# Shaping a nanobody against a Synechocystis helix-turn-helix protein

The surface covered by this nanobody consists of two helical stretches and their neighboring loops, on an HTH cro/C1-type domain-containing protein from Synechocystis. One stretch presents small, mostly nonpolar side chains, while the other mixes acidic and hydrophobic ones.

Target sequence: MLLREQPFNPHIKVYSRLSLLGKKMDFSEIFNQKLKHWRISGRALAVASGRSETNISQIRNGVVSPSISDFQELIRICDDLKPGFASDYYSSLSPVAFSPEQFITHLDSSQLASLMSAIGQRIKDYGRDAQFLKAS

Starting nanobody (VHH): QVQLVESGGGLVQAGGTLKLSCAASGSISSLSLMAWYRQAPGKQRELVASIRRYGRTNYADSVKGRFTISKDNAENTLYLRMNSLKPEDTAVYYCKADYVRGNNIYEYWGQGTQVTVSS

Predicted starting complex, target first:
Amino acid sequence: MLLREQPFNPHIKVYSRLSLLGKKMDFSEIFNQKLKHWRISGRALAVASGRSETNISQIRNGVVSPSISDFQELIRICDDLKPGFASDYYSSLSPVAFSPEQFITHLDSSQLASLMSAIGQRIKDYGRDAQFLKAS
Amino acid sequence: QVQLVESGGGLVQAGGTLKLSCAASGSISSLSLMAWYRQAPGKQRELVASIRRYGRTNYADSVKGRFTISKDNAENTLYLRMNSLKPEDTAVYYCKADYVRGNNIYEYWGQGTQVTVSS
Repeated sequence: MLLREQPFNPHIKVYSRLSLLGKKMDFSEIFNQKLKHWRISGRALAVASGRSETNISQIRNGVVSPSISDFQELIRICDDLKPGFASDYYSSLSPVAFSPEQFITHLDSSQLASLMSAIGQRIKDYGRDAQFLKAS
Repeated sequence: QVQLVESGGGLVQAGGTLKLSCAASGSISSLSLMAWYRQAPGKQRELVASIRRYGRTNYADSVKGRFTISKDNAENTLYLRMNSLKPEDTAVYYCKADYVRGNNIYEYWGQGTQVTVSS
């Protein structure tokens, strides 16, 4: 599937959405989905962000749109609570299929070394998780 | 456990300035929120000002422009600078800290410091 760039239109405020399965997904819908997936409670997020539970509910349901900087802070706080949340959220916004080859093309040697280390650790952890599932 | 100890309260004339301090027994850099609350006799405890982990602040309307909340992560201390004090600011001021780890919420309160503003 290929994401086509939208023609310029100064009167359109709504950005184009990825249509992988004919669905439209926006930032609040993905945010709410990820909060459920990562099991971040609305109360924990409200306290951690200094917001009311009502305000958090309004944001995750798309009733209220925070500023970009406020939303970035919310994503950072979610990652503090559940490490990996931010990368999972932002990767879910991508309209194109992930290509490891294209991704690593622009990394410098330090970034490549860090990525190799993280990949190795994740593969090691994945083997342990599969082992625990079989044992239980 | 985080212990919080307020200081800097006292008697001051209207129009005066006070600076409250809240010393924490441990690192404050990982705390989700720190705040000052106050309680006047016969009234409910109310939020005065708060500062979030990444530095954003919030103020009650009654103190905006007069009070400034700040923190010093190196000294593990929260501050409230109170300018242009009014008799209506008379209250016990409490330091609060919130720490969130996963879905677990931990709340810490100081014992309070009295501020009295005379007319």

All structures and outcomes here come from modelling, and none has been checked in the laboratory. Residues are numbered sequentially along each chain, without an antibody numbering scheme. Every mutation is in the nanobody, and each design is compared with the best so far, called the working design.

## 1. Arg56Tyr

With Arg56Tyr in CDR2, the nanobody is predicted to bind worse. Arginine forms salt bridges with the target's Asp70 and Glu73, whereas tyrosine only rests against Glu73. An uncharged ring probably cannot replace a positive charge beside these carboxylates. The starting sequence remains the working design.

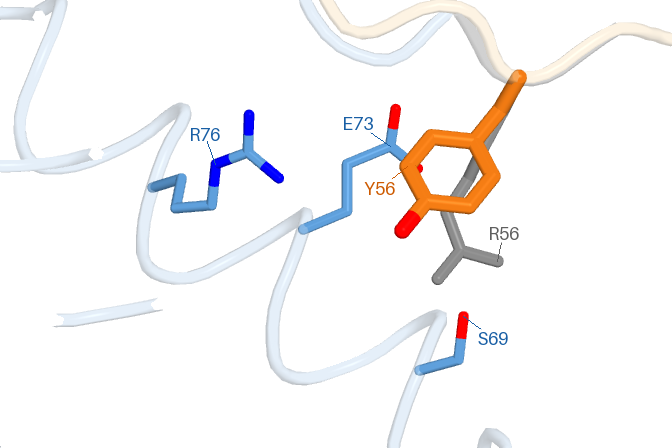
Arg56Tyr near target Ser69, Glu73 and Arg76, with the old binder laid onto the new pose, the old side chain gray, the new one orange and target residues blue. The close-ups each come from a single predicted structure, whose polar contacts are dashed; the text counts only contacts that most of the models share.

## 2. Arg53Lys and Asp98Ile

Arg53Lys in CDR2 and Asp98Ile in CDR3 give a design that is predicted to bind better. Lysine preserves the salt bridge to target Asp80. Isoleucine lies against target Val47, as aspartate did, and is plausibly a better partner for that nonpolar side chain.

Other contacts shift too. The nanobody's Gly102 gains a backbone hydrogen bond with target Leu81, while its Arg52 loses a salt bridge to Glu73 and moves its hydrogen bond from the backbone of Ser49 to that of Val47. Neither mutation can be credited alone, and both enter the working design.

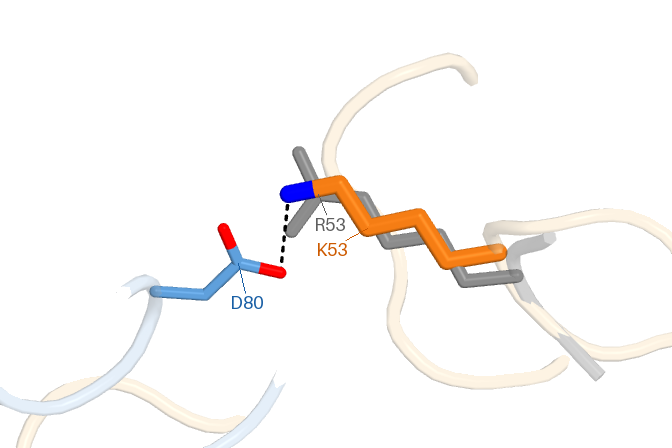
Arg53Lys beside target Asp80.

## 3. Tyr54Arg and Gly102Ala

Combining Tyr54Arg in CDR2 with Gly102Ala in CDR3 yields a nanobody predicted to bind far worse, with no reliable placement on the target. In the working design, Tyr54 lies against target Arg76, Ile77 and Asp80 and hydrogen-bonds to Asp80. Arginine there might be repelled by Arg76, or alanine might disturb the backbone contact with Leu81. The causes cannot be separated, and both mutations are dropped.

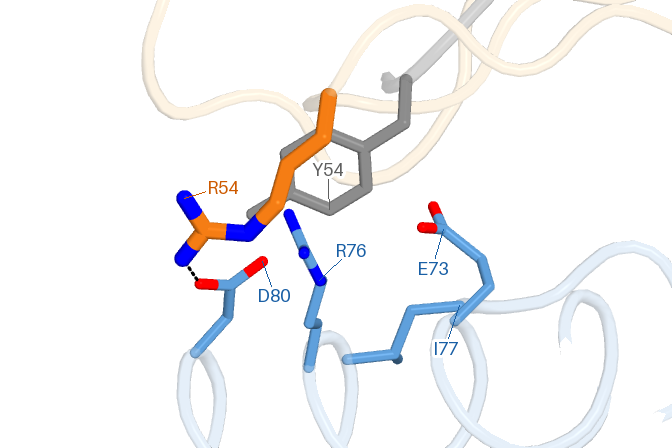
Tyr54Arg with target Glu73, Arg76, Ile77 and Asp80.

## 4. Gly102Val

Gly102Val on its own is predicted to bind far worse, and the model cannot settle on a complex. Glycine lets the CDR3 backbone approach target Leu81 closely enough to hydrogen-bond. A side chain may obstruct that approach or restrict the loop's shape, which would also fit the preceding alanine design. Glycine stays.

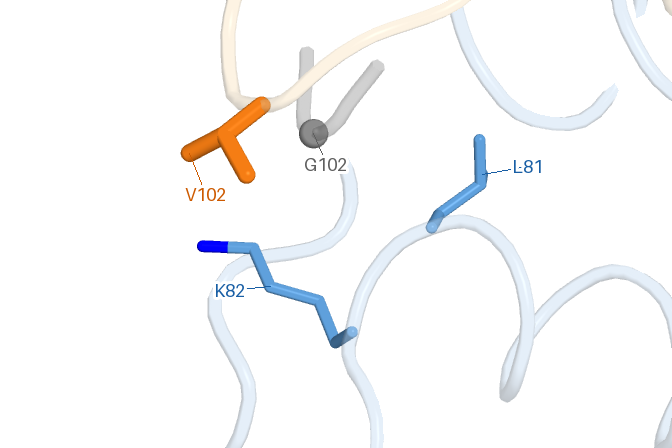
Gly102Val near target Leu81 and Lys82, with the variant laid onto the earlier design's pose.

## 5. Arg52Asn

The CDR2 mutation Arg52Asn produces a design predicted to bind far better. Arginine hydrogen-bonds to the backbone of target Val47 and lies across Ser49 and Gly50. Asparagine instead hydrogen-bonds to both the Ser49 backbone and Glu73, linking the two helical stretches.

The short amide seems to let CDR2 settle more closely: the nanobody's Asn58 now hydrogen-bonds to the Gly50 backbone, and its Arg56 meets target Arg51. Asn52 joins the working design.

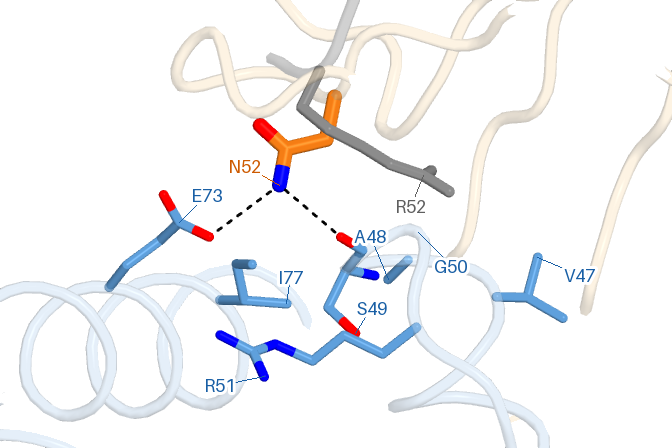
Arg52Asn among target Val47, Ser49, Gly50, Glu73 and Ile77.

## 6. Ser32Gln and Asn52Tyr

When Ser32Gln in CDR1 accompanies Asn52Tyr, the nanobody is predicted to bind far worse. Glutamine touches target Ala48 just as serine does. Tyrosine covers Ser49 and Gly50 but makes none of asparagine's hydrogen bonds, and the nanobody's Asn58 loses its bond to Gly50. Bulk at position 52 is a plausible cause, although glutamine may contribute. Neither is kept.

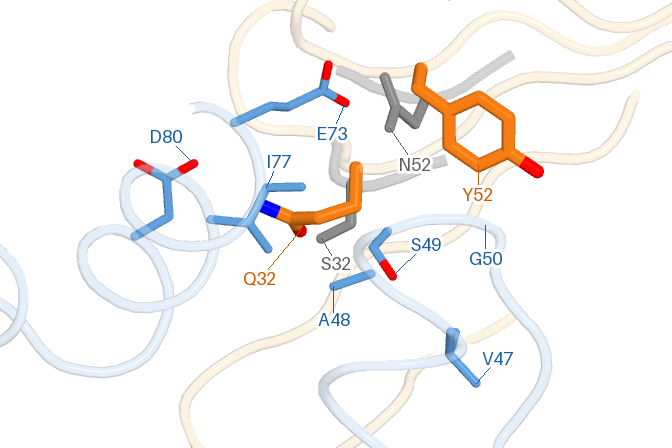
Asn52Tyr and Ser32Gln near target Ala48, Ser49, Gly50 and Glu73.

## 7. Tyr54Ile and Asn103Phe

The design carrying Tyr54Ile and, in CDR3, Asn103Phe is predicted to bind far worse and has no dependable pose. Asn103 normally hydrogen-bonds to the backbone of target Arg39 and Ser41 and to the Ser41 side chain, while Tyr54 bonds to Asp80. Neither replacement side chain can form such bonds, so either could be responsible. The working design is unchanged.

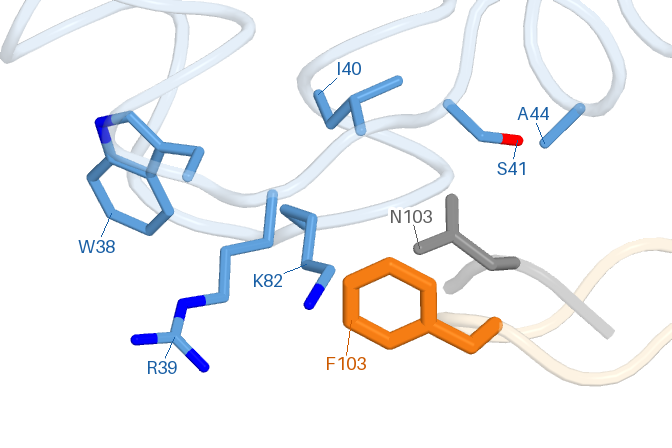
Asn103Phe near target Arg39, Ile40, Ser41 and Ala44, with the variant laid onto the earlier design's pose.

## 8. Leu33Asn

Leu33Asn in CDR1 leaves predicted binding about the same. Leucine only grazes target Val47 and Gly50, and asparagine adds a hydrogen bond to the Val47 backbone. The new bond may merely repay the cost of taking water away from the amide. Leucine is retained.

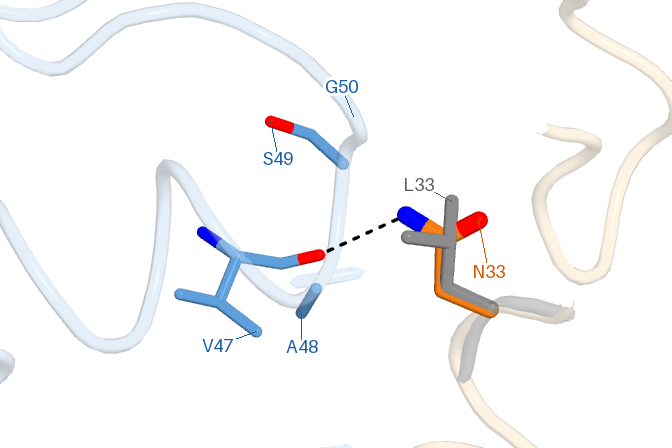
Leu33Asn beside target Val47, Ala48, Ser49 and Gly50.

## 9. Asn103His

With Asn103His alone, the design is predicted to bind far worse. Histidine merely leans on target Arg39, giving up the hydrogen bonds to Arg39 and Ser41 and the packing against Ile40 and Ala44. The neighboring Gly102 also loses its bond to Leu81. Polarity alone appears insufficient here: the target loop seems to need asparagine's compact shape, consistent with the phenylalanine design. Asn103 stays.

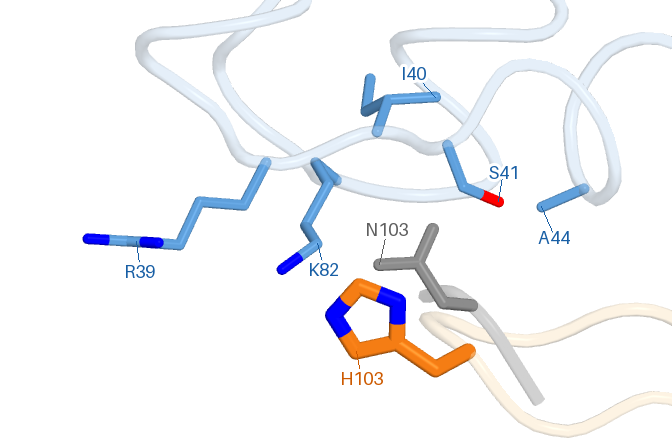
Asn103His with target Arg39, Ile40, Ser41 and Ala44.

## 10. Val100Ile

Lengthening a CDR3 side chain through Val100Ile gives a nanobody predicted to bind worse. Valine sits against target Ala44, Ala48 and Leu81, and isoleucine keeps these neighbors while also reaching Val47. The contacts do not explain the decline, though slight crowding is possible. Valine is kept.

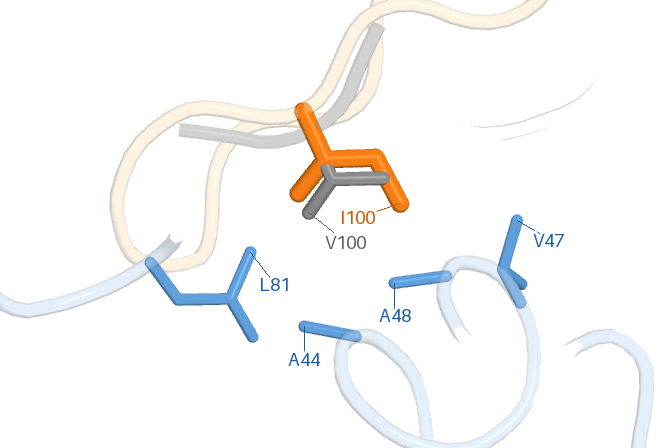
Val100Ile against target Ala44, Val47, Ala48 and Leu81.

## 11. Lys53Arg and Val100Ala

Together, Lys53Arg and Val100Ala are predicted to bind about as well as the working design. Arginine maintains the salt bridge to target Asp80, while alanine makes only faint contact with Ala48 and Leu81. Position 100 may tolerate shrinking better than growing, although arginine could be masking a loss. Neither mutation is carried forward.

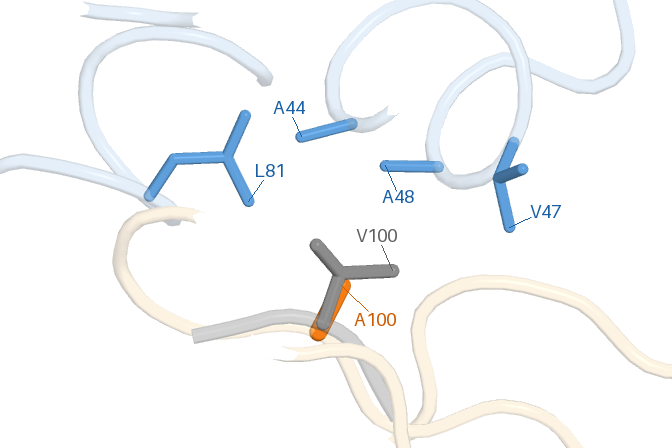
Val100Ala near target Ala44, Val47, Ala48 and Leu81.

## 12. Tyr54Phe and Arg101Lys

Pairing Tyr54Phe with Arg101Lys in CDR3 gives a design predicted to bind worse. Phenylalanine still lies against target Arg76 and Ile77, but it lacks the hydroxyl for bonding to Asp80 and no longer touches Glu73. Arg101 only brushes target Leu81, and lysine makes no lasting contact. The bond from the nanobody's Gly102 to Leu81 disappears as well, so the missing hydroxyl may not be the whole cause. Both mutations are set aside.

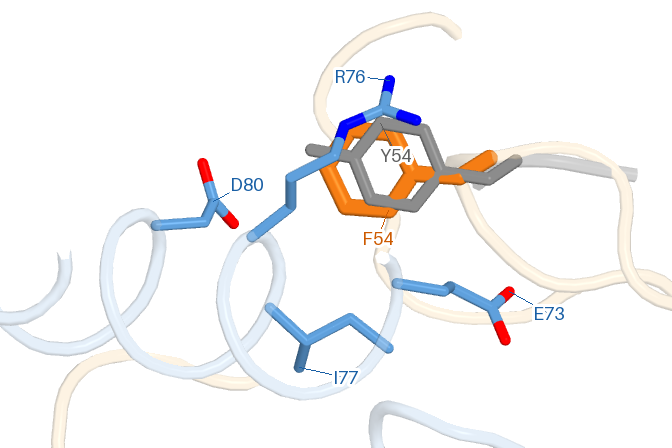
Tyr54Phe with target Glu73, Arg76, Ile77 and Asp80.

## 13. Asn52Gln and Val100Phe

Asn52Gln with Val100Phe is predicted to bind far worse, leaving the nanobody's position uncertain. Glutamine's longer reach could misalign the amide between target Ser49 and Glu73, and phenylalanine could overfill the space beside Ala44, Ala48 and Leu81. Both explanations fit earlier designs, but neither is isolated here. The working design stands.

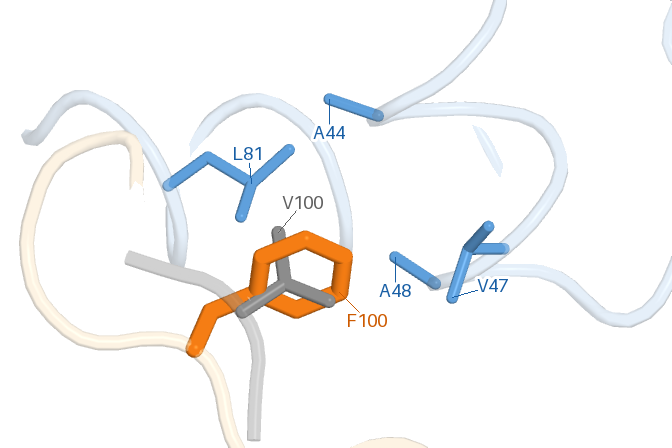
Val100Phe beside target Ala44, Val47, Ala48 and Leu81.

## 14. Arg56Asp

After the charge reversal Arg56Asp, the nanobody is predicted to bind far worse, and no convincing complex emerges. Arg56 forms a salt bridge with target Asp70, despite lying close to the positive Arg51. Aspartate would probably be repelled by Asp70 and Glu73. Together with the tyrosine result, this suggests a preference for positive charge, and arginine remains.

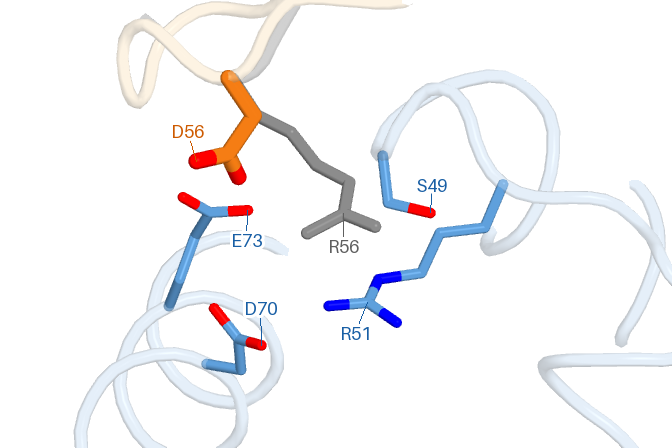
Arg56Asp near target Ser49, Arg51, Asp70 and Glu73, with the variant laid onto the earlier design's pose.

## 15. Ser32Gly

Removing a side chain with Ser32Gly yields a design predicted to bind worse. Serine rests on target Ala48, which glycine scarcely reaches, and the nanobody's Arg56 loses contact with Arg51. Lost packing or a more flexible CDR1 could account for the result. Serine is retained.

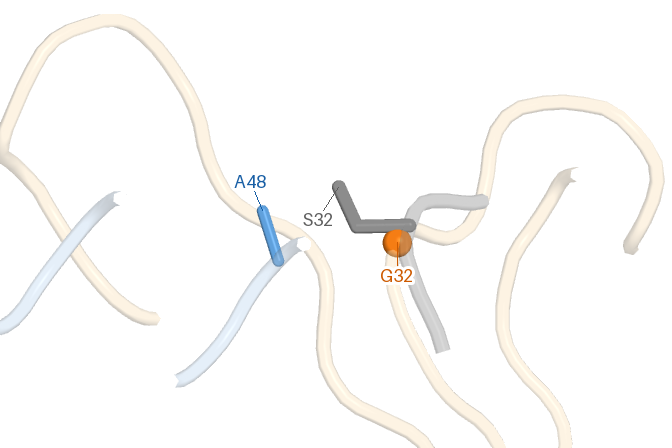
Ser32Gly beside target Ala48.

## 16. Asn58Asp

Asn58Asp in CDR2 makes no appreciable difference to predicted binding. Asparagine hydrogen-bonds to the backbone of target Gly50, whereas aspartate hardly touches it. The salt bridge from the nanobody's Arg56 to Asp70 is also lost. The contacts do not explain why these losses cost so little, but they suggest that neither bond is indispensable. Asn58 is kept.

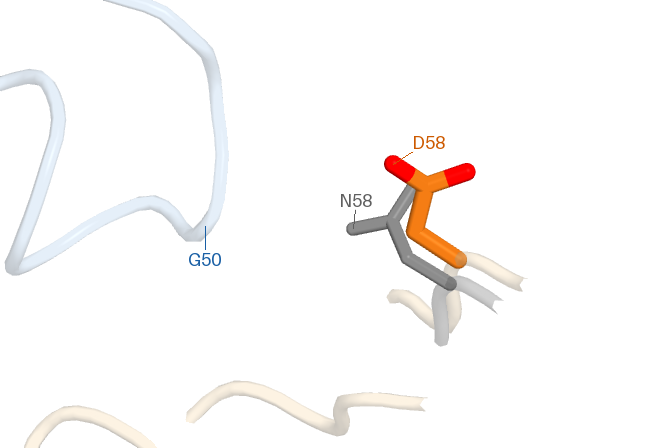
Asn58Asp beside target Gly50.

## What this target wants from a binder

The best design overall is design 5, which carries Arg52Asn, Arg53Lys and Asp98Ile. It is predicted to bind far better than the starting nanobody, and its interface is modelled with confidence.

Final sequence: QVQLVESGGGLVQAGGTLKLSCAASGSISSLSLMAWYRQAPGKQRELVASINKYGRTNYADSVKGRFTISKDNAENTLYLRMNSLKPEDTAVYYCKAIYVRGNNIYEYWGQGTQVTVSS

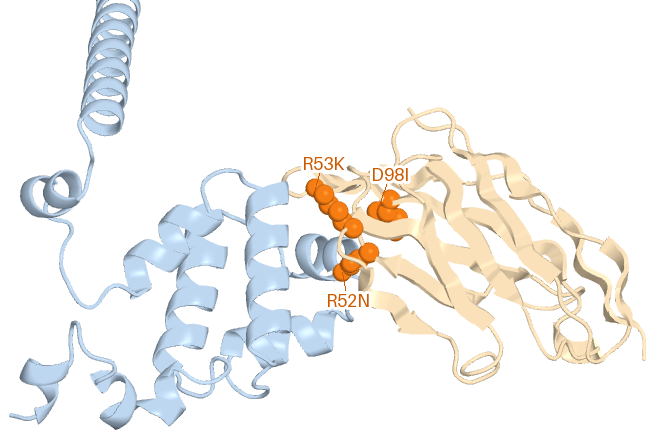
The final complex, with the target pale blue, the nanobody pale orange and the side chains that differ from the start as orange spheres.

In CDR2, the predictions favor a short amide at position 52, joining the target's Ser49 backbone to Glu73. They favor positive side chains facing the acidic helix: lysine or arginine at 53 for Asp80, and arginine at 56 near Asp70. Tyrosine at 54 combines packing on Arg76 and Ile77 with a bond to Asp80, although every replacement came with a second mutation.

In CDR3, they favor glycine at 102 and asparagine at 103, both gripping the target's backbone. A modest nonpolar residue at 100 suits the patch formed by Ala44, Ala48 and Leu81. Isoleucines at 98 and 105 cover target Val47, though neither was tested alone. In CDR1, serine at 32 suits target Ala48, while positions 33 in CDR1 and 58 in CDR2 appear more permissive.

The predictions argue against larger side chains at 52, 100, 102 and 103, glycine at 32, and loss or reversal of the charge at 56. On this surface, they favor compact side chains that place their hydrogen bonds precisely over bulkier ones that simply touch more of the target.